Client: The target is a flavin reductase from Micromonosporaceae, with the sequence: MRDGGLRSNTATGPGGGVLIPRTDHLPARPSWDCLVCERSWPCANAREQLAVQYARFPSGLAIYMVSTMYDAVEDLTAQGAPTPADLYERFLAWIA

The starting antibody Fv, numbered sequentially along each chain, is: VH: QITLKESGPTLVKPTQTLTLTCTFSGFVSSSKHVLWSWIRQPPGKALEWLASIDSDDKKYYNPSLKSRLTVTKDTSKNQVVLTMTNMDPVDTATYYCARSLSNIPGYWGQGTLVTVSS VL: DIQMTQSPSSLSTSVGDRVTITCRASQDINIYVAWYQQKPGKAPKLLIYDASTLVSGVASRFSGSGSGTDFTFTISSLQPEDVATYFCQQTKSTSLTFGQGTKLEIK

The predicted pose of the binder on its target:
């Protein structure tokens, strides 16, 4: 699962289609800063785009963001760095 | 709108010191993983990294050229400056300023060709 | 110092063909590779980073793969506007190093 991109979150919508997360603002690993705006990812634009996309399925966004947070923790704690204190606020707290 | 633009002399004599300025705008990041980088490309050849400076003014130099290079940053003027001493004709290249995140130069200036000739 | 060895050095092929360019790192760099397109007289343009992540706005015919030391860049169906030189670059170290480039031409 470490091929350099955001992990797809599979979610069922009407008709059984797969909901693939879409945002123009993607993280650069291992820093997890946004490549476009260079703020901590998910940046304001990524949060907005993902929230709009998942407006009718907010639990799917939460699942995606928990999965993504796990990937970020692996990168951010590499080489013995301490676990960041803001993980919940960064990845989850903004989800409705 | 993010922009970078290189400025400085386009012709330099051997042994002279080259000073190039990169003027940047449109960046609002406070990320500690951002670098301004100087990268050059001799005509028809590969890109070669010269130096970088981060938001905390920590400096990074290509080890093979370190004794000839100085990089500084003046954020009040939105400028990064490269100084390279003792220029030689083999240093003839296009010199690029780039802004990197996580060592990925995603934003590049247009480049400036510097010719070193008698 | 991490060296990036790229092949082939040049490639001439037809519109619609699949193009494959490879890059090998002198040591394990995980997924930390980027791919650039450079047209004559222009700065490099970032296409792919973290081995396989496509930059927003870049055409979907471009793709990348690999991890460790061996990386591949692919154009699924070559278009006339894809004539350029392509470079890999390791992004693991602050000492940026680039492949020597692959000049891509159309027959």
């Amino acid at each position: 699962m470490r091929d350099g991109g955001l992990r797809s979150n599979t979610a069922t919508g009407p008709g059984g289609g797969v909901l693939i997360p879409r945002t123009d603002h993607l993280p650069a690993r291992p820093s997890w800063d946004c490549l476009v705006c260079e703020r901590s990812w998910p940046c304001a634009n990524a949060r907005e785009q993902l929230a709009v996309q998942y407006a009718r399925f907010p639990s799917g966004l939460a699942i995606y963001m928990v999965s993504t947070m796990y990937d970020a923790v692996e990168d951010l704690t590499a080489q013995g760095a301490p676990t960041p204190a803001d993980l919940y606020e960064r990845f989850l707290a903004w989800i409705a | 709108q993010i922009t970078l633009k290189e400025s400085g002399p386009t012709l330099v004599k051997p042994t002279q010191t080259l000073t190039l300025t990169c003027t940047f705008s449109g960046f609002v990041s406070s990320s500690k993983h951002v670098l301004w980088s100087w990268i050059r490309q001799p005509p028809g050849k590969a890109l070669e990294w010269l130096a970088s400076i981060d938001s905390d003014d920590k400096k990074y130099y290509n080890p093979s050229l370190k004794s000839r290079l100085t990089v500084t940053k003046d954020t009040s003027k939105n400028q990064v400056v490269l100084t390279m001493t003792n220029m030689d004709p083999v240093d003839t290249a296009t010199y690029y300023c780039a802004r990197s995140l996580s060592n990925i130069p995603g934003y590049w200036g247009q480049g400036t060709l510097v010719t070193v000739s008698s | 110092d991490i060296q990036m060895t790229q092949s082939p050095s040049s490639l001439s092929t037809s519109v619609g063909d699949r193009v494959t360019i490879t890059c090998r790192a002198s040591q394990d760099i995980n997924i930390y590779v980027a791919w650039y397109q450079q047209k004559p007289g222009k700065a490099p343009k970032l296409l792919i980073y973290d081995a396989s992540t496509l930059v927003s706005g870049v055409a979907s015919r471009f793709s990348g793969s690999g991890s460790g030391t061996d990386f591949t860049f692919t154009i699924s169906s070559l278009q006339p506007e894809d004539v350029a030189t392509y470079f890999c670059q390791q992004t693991k170290s602050t000492s940026l190093t680039f492949g020597q480039g692959t000049k891509l031409e159309i027959k």

Consultant: All structures and outcomes here come from comparing computed models of the interface, not from measurements.

Client: Should I expect heavy-chain Ser29→Asn with light-chain Ser52→Lys to leave binding intact, or change it?

Consultant: Change it, much for the worse in the prediction. In the parent, meaning the best design so far, heavy-chain Ser29 rests against target Glu38, and light-chain Ser52 hydrogen-bonds to the backbone of target Asp3. The variant cannot be placed reliably on the target. Either larger side chain might disturb a close fit, but the blame can't be divided.

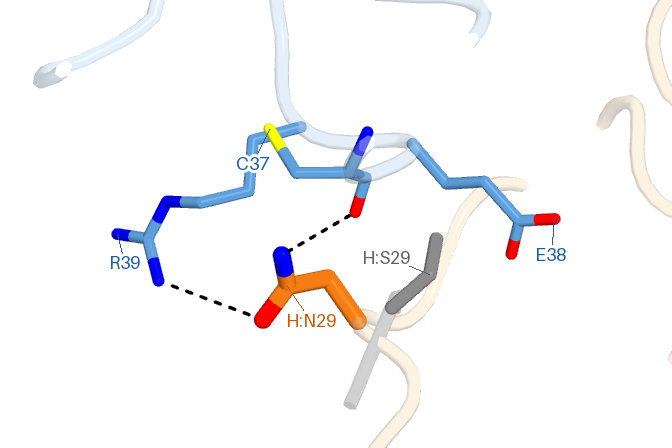
Heavy-chain Ser29→Asn, with the old side chain gray, the new one orange and target Cys37, Glu38 and Arg39 blue. In every panel, a dashed line is a polar contact in that particular model; the text follows the consensus of the predictions, so the two can differ.

Client: Any binding benefit from heavy-chain Val28→Ser and Leu101→Val?

Consultant: None. They are a large predicted liability. Val28 only grazes target Arg39, whereas Leu101 in CDR-H3 lies against target Asp33, Leu35 and Glu38. The shorter valine may fail to span that patch, though the variant has no dependable structure to confirm it.

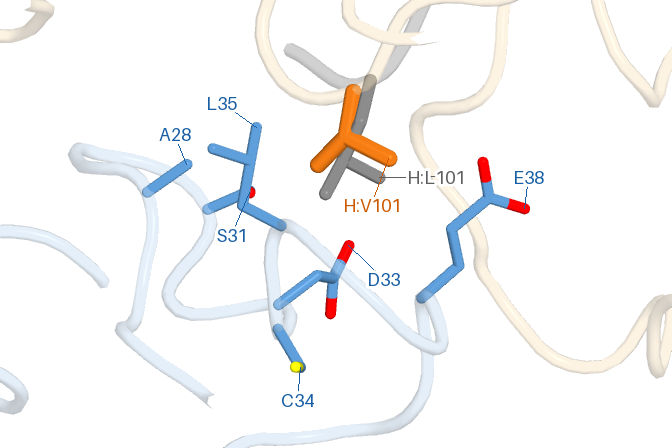
Heavy-chain Leu101→Val beside target Asp33, Leu35 and Glu38.

Client: Are heavy-chain His33→Met and Arg99→His expected to increase affinity?

Consultant: No; a large decrease is expected. The parent's His33 touches target Ser31, and its Arg99 forms a salt bridge with target Glu38. Histidine is shorter than arginine and mostly neutral, so it would probably lose that bridge. The new contacts are too uncertain to describe.

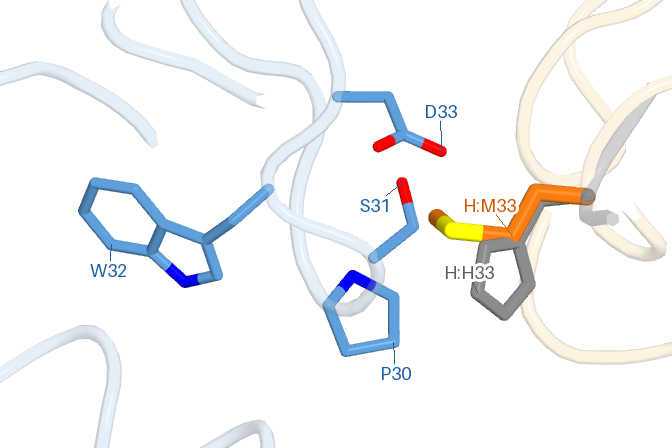
Heavy-chain His33→Met, laid onto the parent's pose, with target Pro30, Ser31, Trp32 and Asp33.

Client: Heavy-chain Val28→Glu with light-chain Ile31→Gln: good idea or bad idea for binding?

Consultant: Bad idea; predicted binding drops sharply. Val28 brushes target Arg39, and Ile31 in CDR-L1 skims target Arg2 and Gly4. Glutamate could in principle pair with Arg39, but no convincing complex emerges. Such faint contacts don't explain so large a loss.

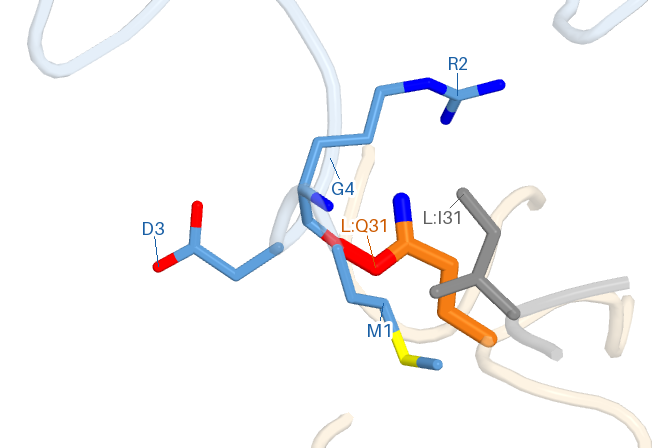
Light-chain Ile31→Gln with target Met1, Arg2, Asp3 and Gly4.

Client: Tell me plainly whether light-chain Leu54→Ile and Ser56→Asp help or harm binding.

Consultant: They harm it badly, by the prediction. Both sit in CDR-L2, where Leu54 just reaches target Leu26 and Ser56 hydrogen-bonds to target Asp24. The variant's placement is unresolved, but aspartate would put a negative charge beside another, so repulsion is a plausible cause.

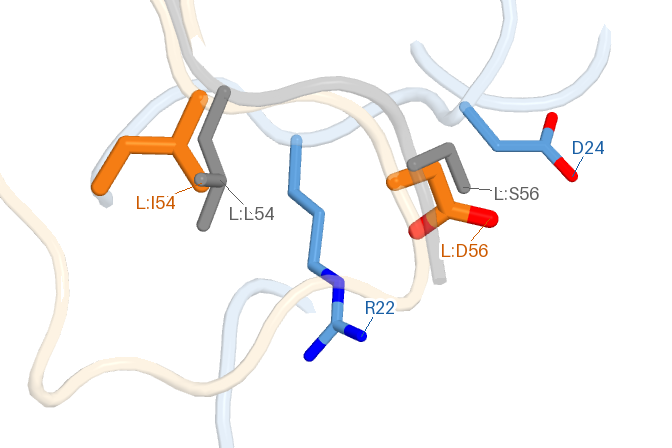
Light-chain Ser56→Asp and Leu54→Ile with target Arg22 and Asp24.

Client: Would heavy-chain Val28→Ser and Val34→Ala leave binding intact, or change it?

Consultant: Change it for the worse, although the predicted loss is smaller than in the earlier rounds. These CDR-H1 valines lightly touch target Arg39 and Glu38, respectively. Trimming them might loosen the loop, but there is no trustworthy pose to show that.

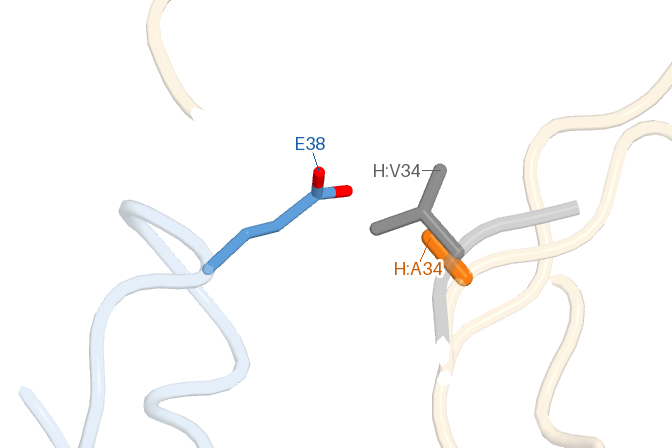
Heavy-chain Val34→Ala beside target Glu38.

Client: Any benefit from pairing heavy-chain Val28→Ser with light-chain Val33→Leu instead?

Consultant: None. Predicted binding is far weaker, so the starting design remains the parent. Light-chain Val33 has no steady contact with the target and the variant has no clear pose, leaving the loss unexplained. Every substitution of heavy-chain Val28, near target Arg39, has accompanied a decline, but always with a partner that could be responsible.

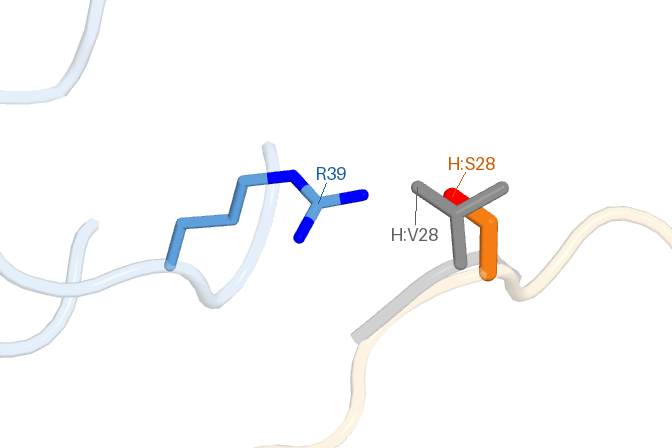
Heavy-chain Val28→Ser beside target Arg39.

Client: Are heavy-chain Ser30→Thr and Ser102→Asp expected to increase affinity?

Consultant: Yes, a large increase is expected, and both enter the parent. Ser102 in CDR-H3 offers a hydrogen bond to target Ser31. Asp102 keeps it, also bonds to that residue's backbone, and nestles against the target loop from Ala28 to Ser31. A carboxylate can accept hydrogen bonds from both a hydroxyl and a backbone amide, which probably suits this site.

Thr30 grazes target Glu38 and Arg39, where Ser30 makes no lasting contact. Nearby, heavy-chain Phe27 now meets target Cys37 and Glu38, and heavy-chain Ser31 gains contact with Glu38 as heavy-chain Leu101 loses it. Asp102 shows the more visible change, but this round doesn't isolate either substitution.

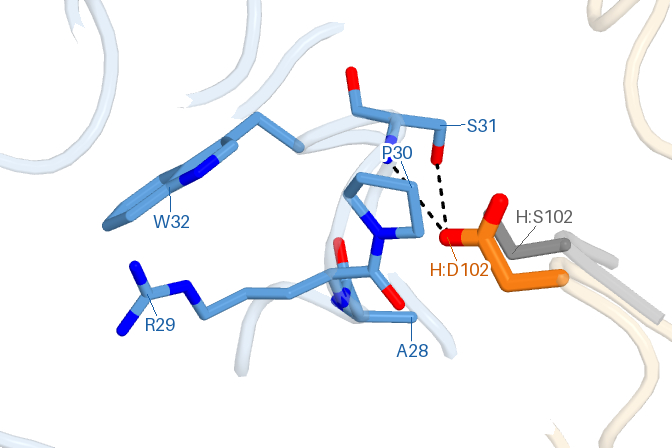
Heavy-chain Ser102→Asp with target Ala28, Arg29, Pro30, Ser31 and Trp32.

Client: Heavy-chain Arg99→Tyr and Leu101→Lys: good idea or bad?

Consultant: Bad idea; modelled binding falls steeply. Tyr99 gives up the salt bridge to target Glu38 and finds no steady replacement. Leu101 lies on target Ala28, Asp33 and Leu35, but the variant docks differently, with Lys101 pairing with target Asp86 close to the like charge of target Arg90. That suggests the original pose relies on one or both of the old side chains.

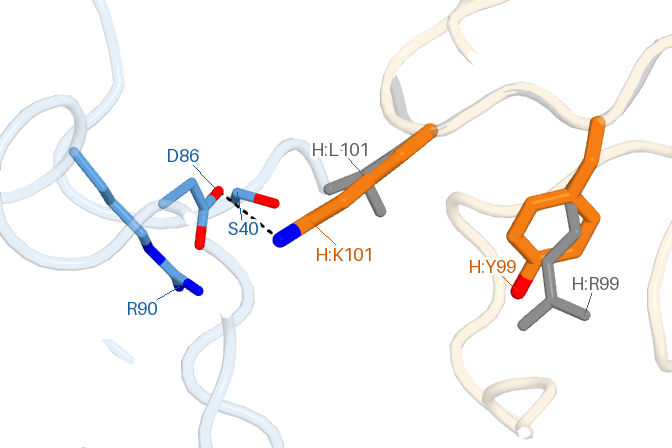
Heavy-chain Leu101→Lys and Arg99→Tyr, with the parent laid onto the new pose, and target Ser40, Asp86 and Arg90.

Client: Tell me plainly whether heavy-chain Arg99→Asn with light-chain Tyr49→Leu helps or harms.

Consultant: It harms predicted binding severely, leaving no credible pose. Asparagine lacks the charge and reach that Arg99 offers target Glu38. Tyr49, a framework residue, hydrogen-bonds to the backbone of target Pro27 and presses against Pro27, Ala28 and Leu35. Leucine is hydrophobic but has neither the hydroxyl nor the broad ring, so both losses could matter.

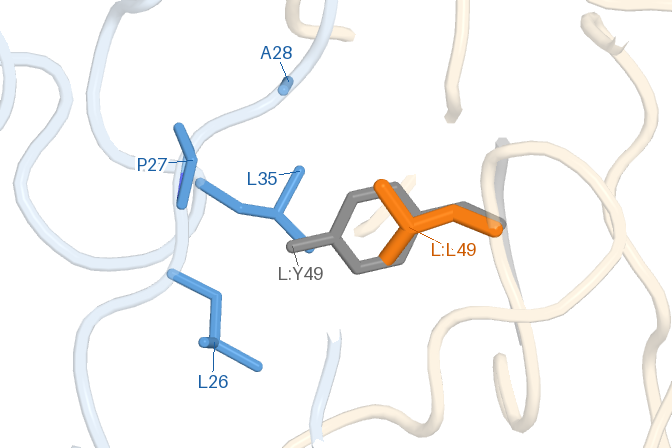
Light-chain Tyr49→Leu, laid onto the parent's pose, with target Leu26, Pro27, Ala28 and Leu35.

Client: Should I expect heavy-chain Gly106→Lys with light-chain Ser52→Asp to leave binding intact, or change it?

Consultant: Change it, for the better in the prediction, so this becomes the parent. Gly106 in CDR-H3 has no stable contact with the target, while Lys106 leans on target Leu35, presumably through its hydrocarbon stem. Light-chain position 52 only brushes target Arg2, before and after. A negative charge may be welcome near that arginine, but no salt bridge appears, and either substitution could supply the gain.

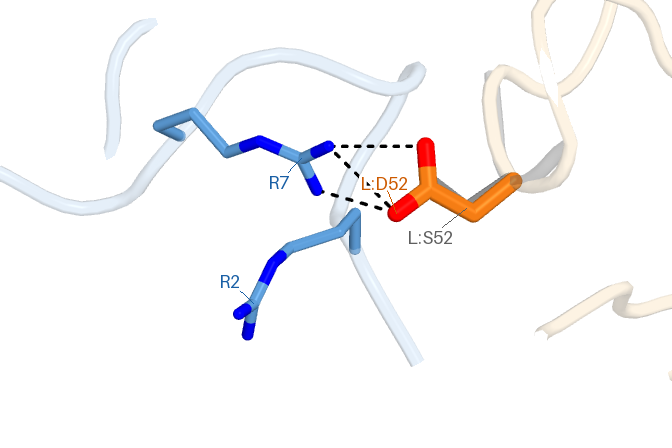
Light-chain Ser52→Asp with target Arg2 and Arg7.

Client: Any binding benefit from light-chain Ile31→Leu and Tyr32→Lys?

Consultant: None. They are a predicted liability. In the parent, both CDR-L1 residues rest on target Arg29, and Tyr32 also covers target Pro30. Leu31 loses steady contact, and Lys32 trades the ring's packing for a hydrogen bond to the Arg29 backbone. Heavy-chain Phe27 and Ser31 also slip off target Glu38, and light-chain Tyr49 off target Ala28. The new bond apparently doesn't repay those losses.

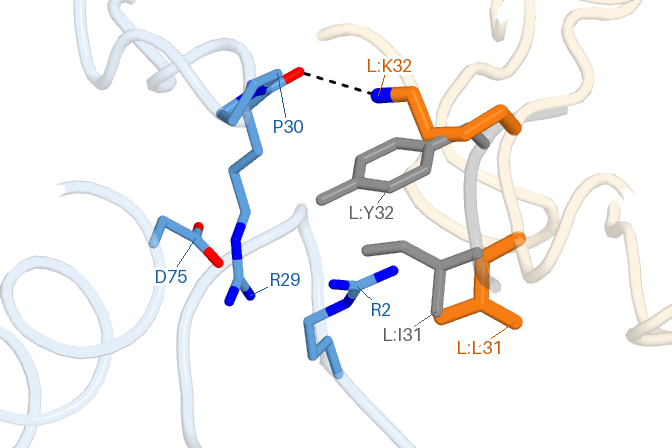
Light-chain Tyr32→Lys and Ile31→Leu with target Arg2, Arg29, Pro30 and Asp75.

Client: Is heavy-chain Ser29→Ala with light-chain Thr53→Tyr expected to increase affinity?

Consultant: No; a large decrease is expected. In this parent, Ser29 hydrogen-bonds to target Glu38. Alanine has no hydroxyl and touches target Arg39 instead. Tyr53 keeps threonine's contact with target Gly5 and adds Pro27, yet heavy-chain Phe27 leaves target Cys37 and Glu38, and light-chain Tyr49 leaves target Ala28. The missing bond, or a shift forced by the bulky ring, could be responsible.

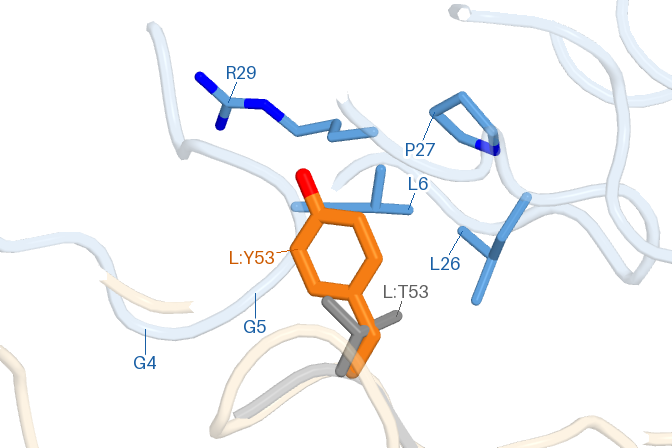
Light-chain Thr53→Tyr with target Gly5, Leu26, Pro27 and Arg29.

Client: Light-chain Tyr32→Met and Asp50→Glu: good idea or bad for binding?

Consultant: Bad idea; computed binding drops a long way. Glu50 preserves aspartate's packing and backbone hydrogen bond with target Arg29. Met32, however, loses tyrosine's hold on target Arg29 and Pro30, and light-chain Tyr49 again parts from target Ala28. Flat aromatic rings fit well against arginine and proline, so the missing ring is a reasonable suspect, though the longer acid isn't cleared.

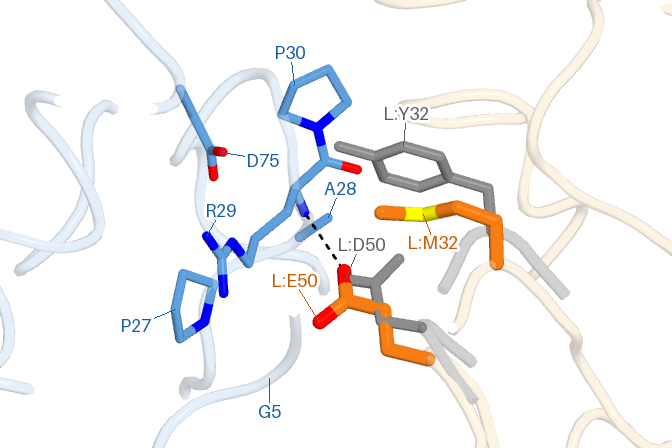
Light-chain Asp50→Glu and Tyr32→Met with target Ala28, Arg29, Pro30 and Asp75.

Client: Plainly, do light-chain Tyr32→Leu and Ser56→Asn help or harm?

Consultant: They do great harm to predicted binding. Leucine removes the ring that meets target Arg29 and Pro30, while asparagine changes the reach of the hydrogen-bond donor facing target Asp24. Either could hurt, but the variant's position is too uncertain to tell which contacts survive.

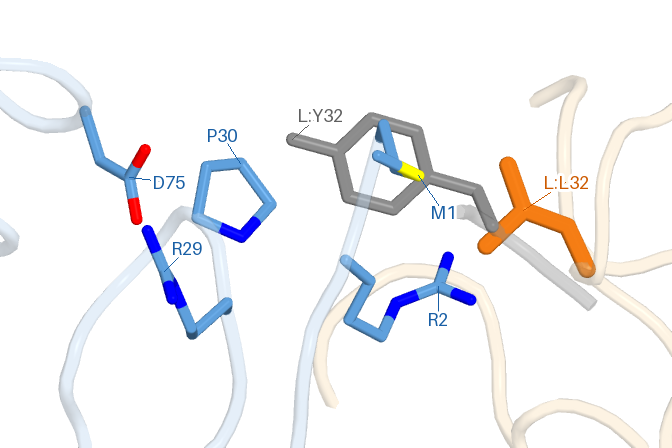
Light-chain Tyr32→Leu with target Arg29, Pro30 and Asp75.

Client: Would heavy-chain Val34→Thr and Asp102→Glu leave binding intact, or change it?

Consultant: Change it, for the worse as modelled, so the parent stays. Thr34 touches target Glu38 just as valine does. Glu102 keeps the hydrogen bonds to target Ser31 but loses contact with Pro30. Heavy-chain Phe27 also lifts off target Cys37 and Glu38, and light-chain Asp50 loses its packing against target Arg29. Glutamate's extra methylene may nudge the surfaces apart, although threonine could contribute.

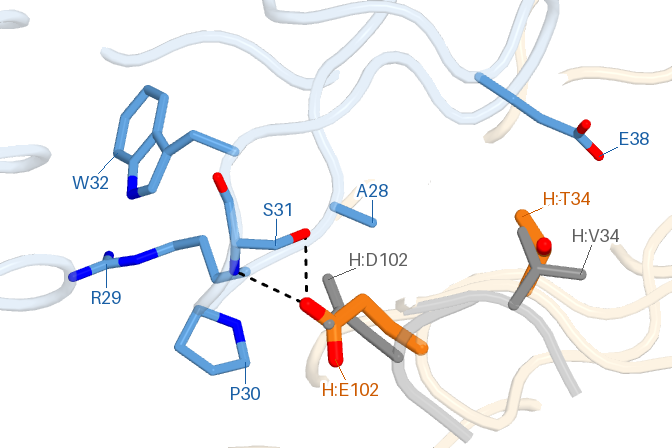
Heavy-chain Asp102→Glu and Val34→Thr with target Ala28, Arg29, Pro30, Ser31 and Glu38.

Client: Which design comes out best overall?

Consultant: The one carrying heavy-chain Ser30→Thr, Ser102→Asp and Gly106→Lys, plus light-chain Ser52→Asp. It is predicted to bind far better than the start, with moderate confidence in the modelled interface. Its sequence is: VH: QITLKESGPTLVKPTQTLTLTCTFSGFVSTSKHVLWSWIRQPPGKALEWLASIDSDDKKYYNPSLKSRLTVTKDTSKNQVVLTMTNMDPVDTATYYCARSLDNIPKYWGQGTLVTVSS VL: DIQMTQSPSSLSTSVGDRVTITCRASQDINIYVAWYQQKPGKAPKLLIYDADTLVSGVASRFSGSGSGTDFTFTISSLQPEDVATYFCQQTKSTSLTFGQGTKLEIK

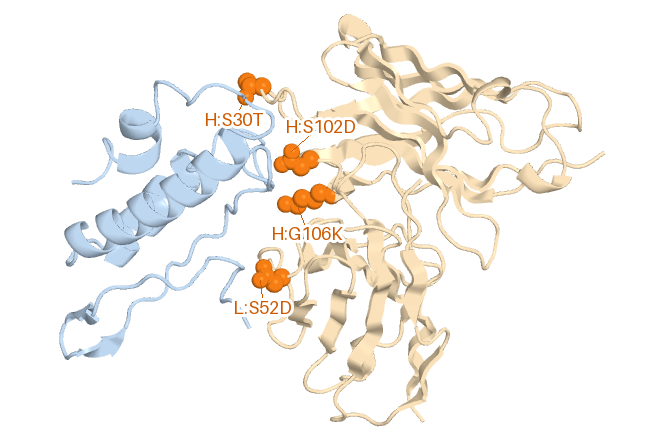
The whole final complex, with the target pale blue, the binder pale orange and the side chains that differ from the start as orange spheres.

Client: So what does this target want from a binder?

Consultant: The predictions favor a close fit to the target's loops from Asp24 to Arg39. On the heavy chain, that means a short acid at 102 for target Ser31, a positive arginine at 99 and a small hydroxyl at 29 for target Glu38, and hydrocarbon from Leu101 and Lys106 against target Leu35. On the light chain, they favor tyrosine at 32 over target Arg29 and Pro30, Tyr49 and Asp50 bonding to the target's backbone, and a small neutral donor at 56 for target Asp24.

They disfavor designs that remove those rings or the Glu38 salt bridge, shorten or charge heavy-chain Leu101, lengthen the well-fitted acids, or set a negative charge beside target Asp24. Since the substitutions all come in pairs, each preference for a single position remains an inference.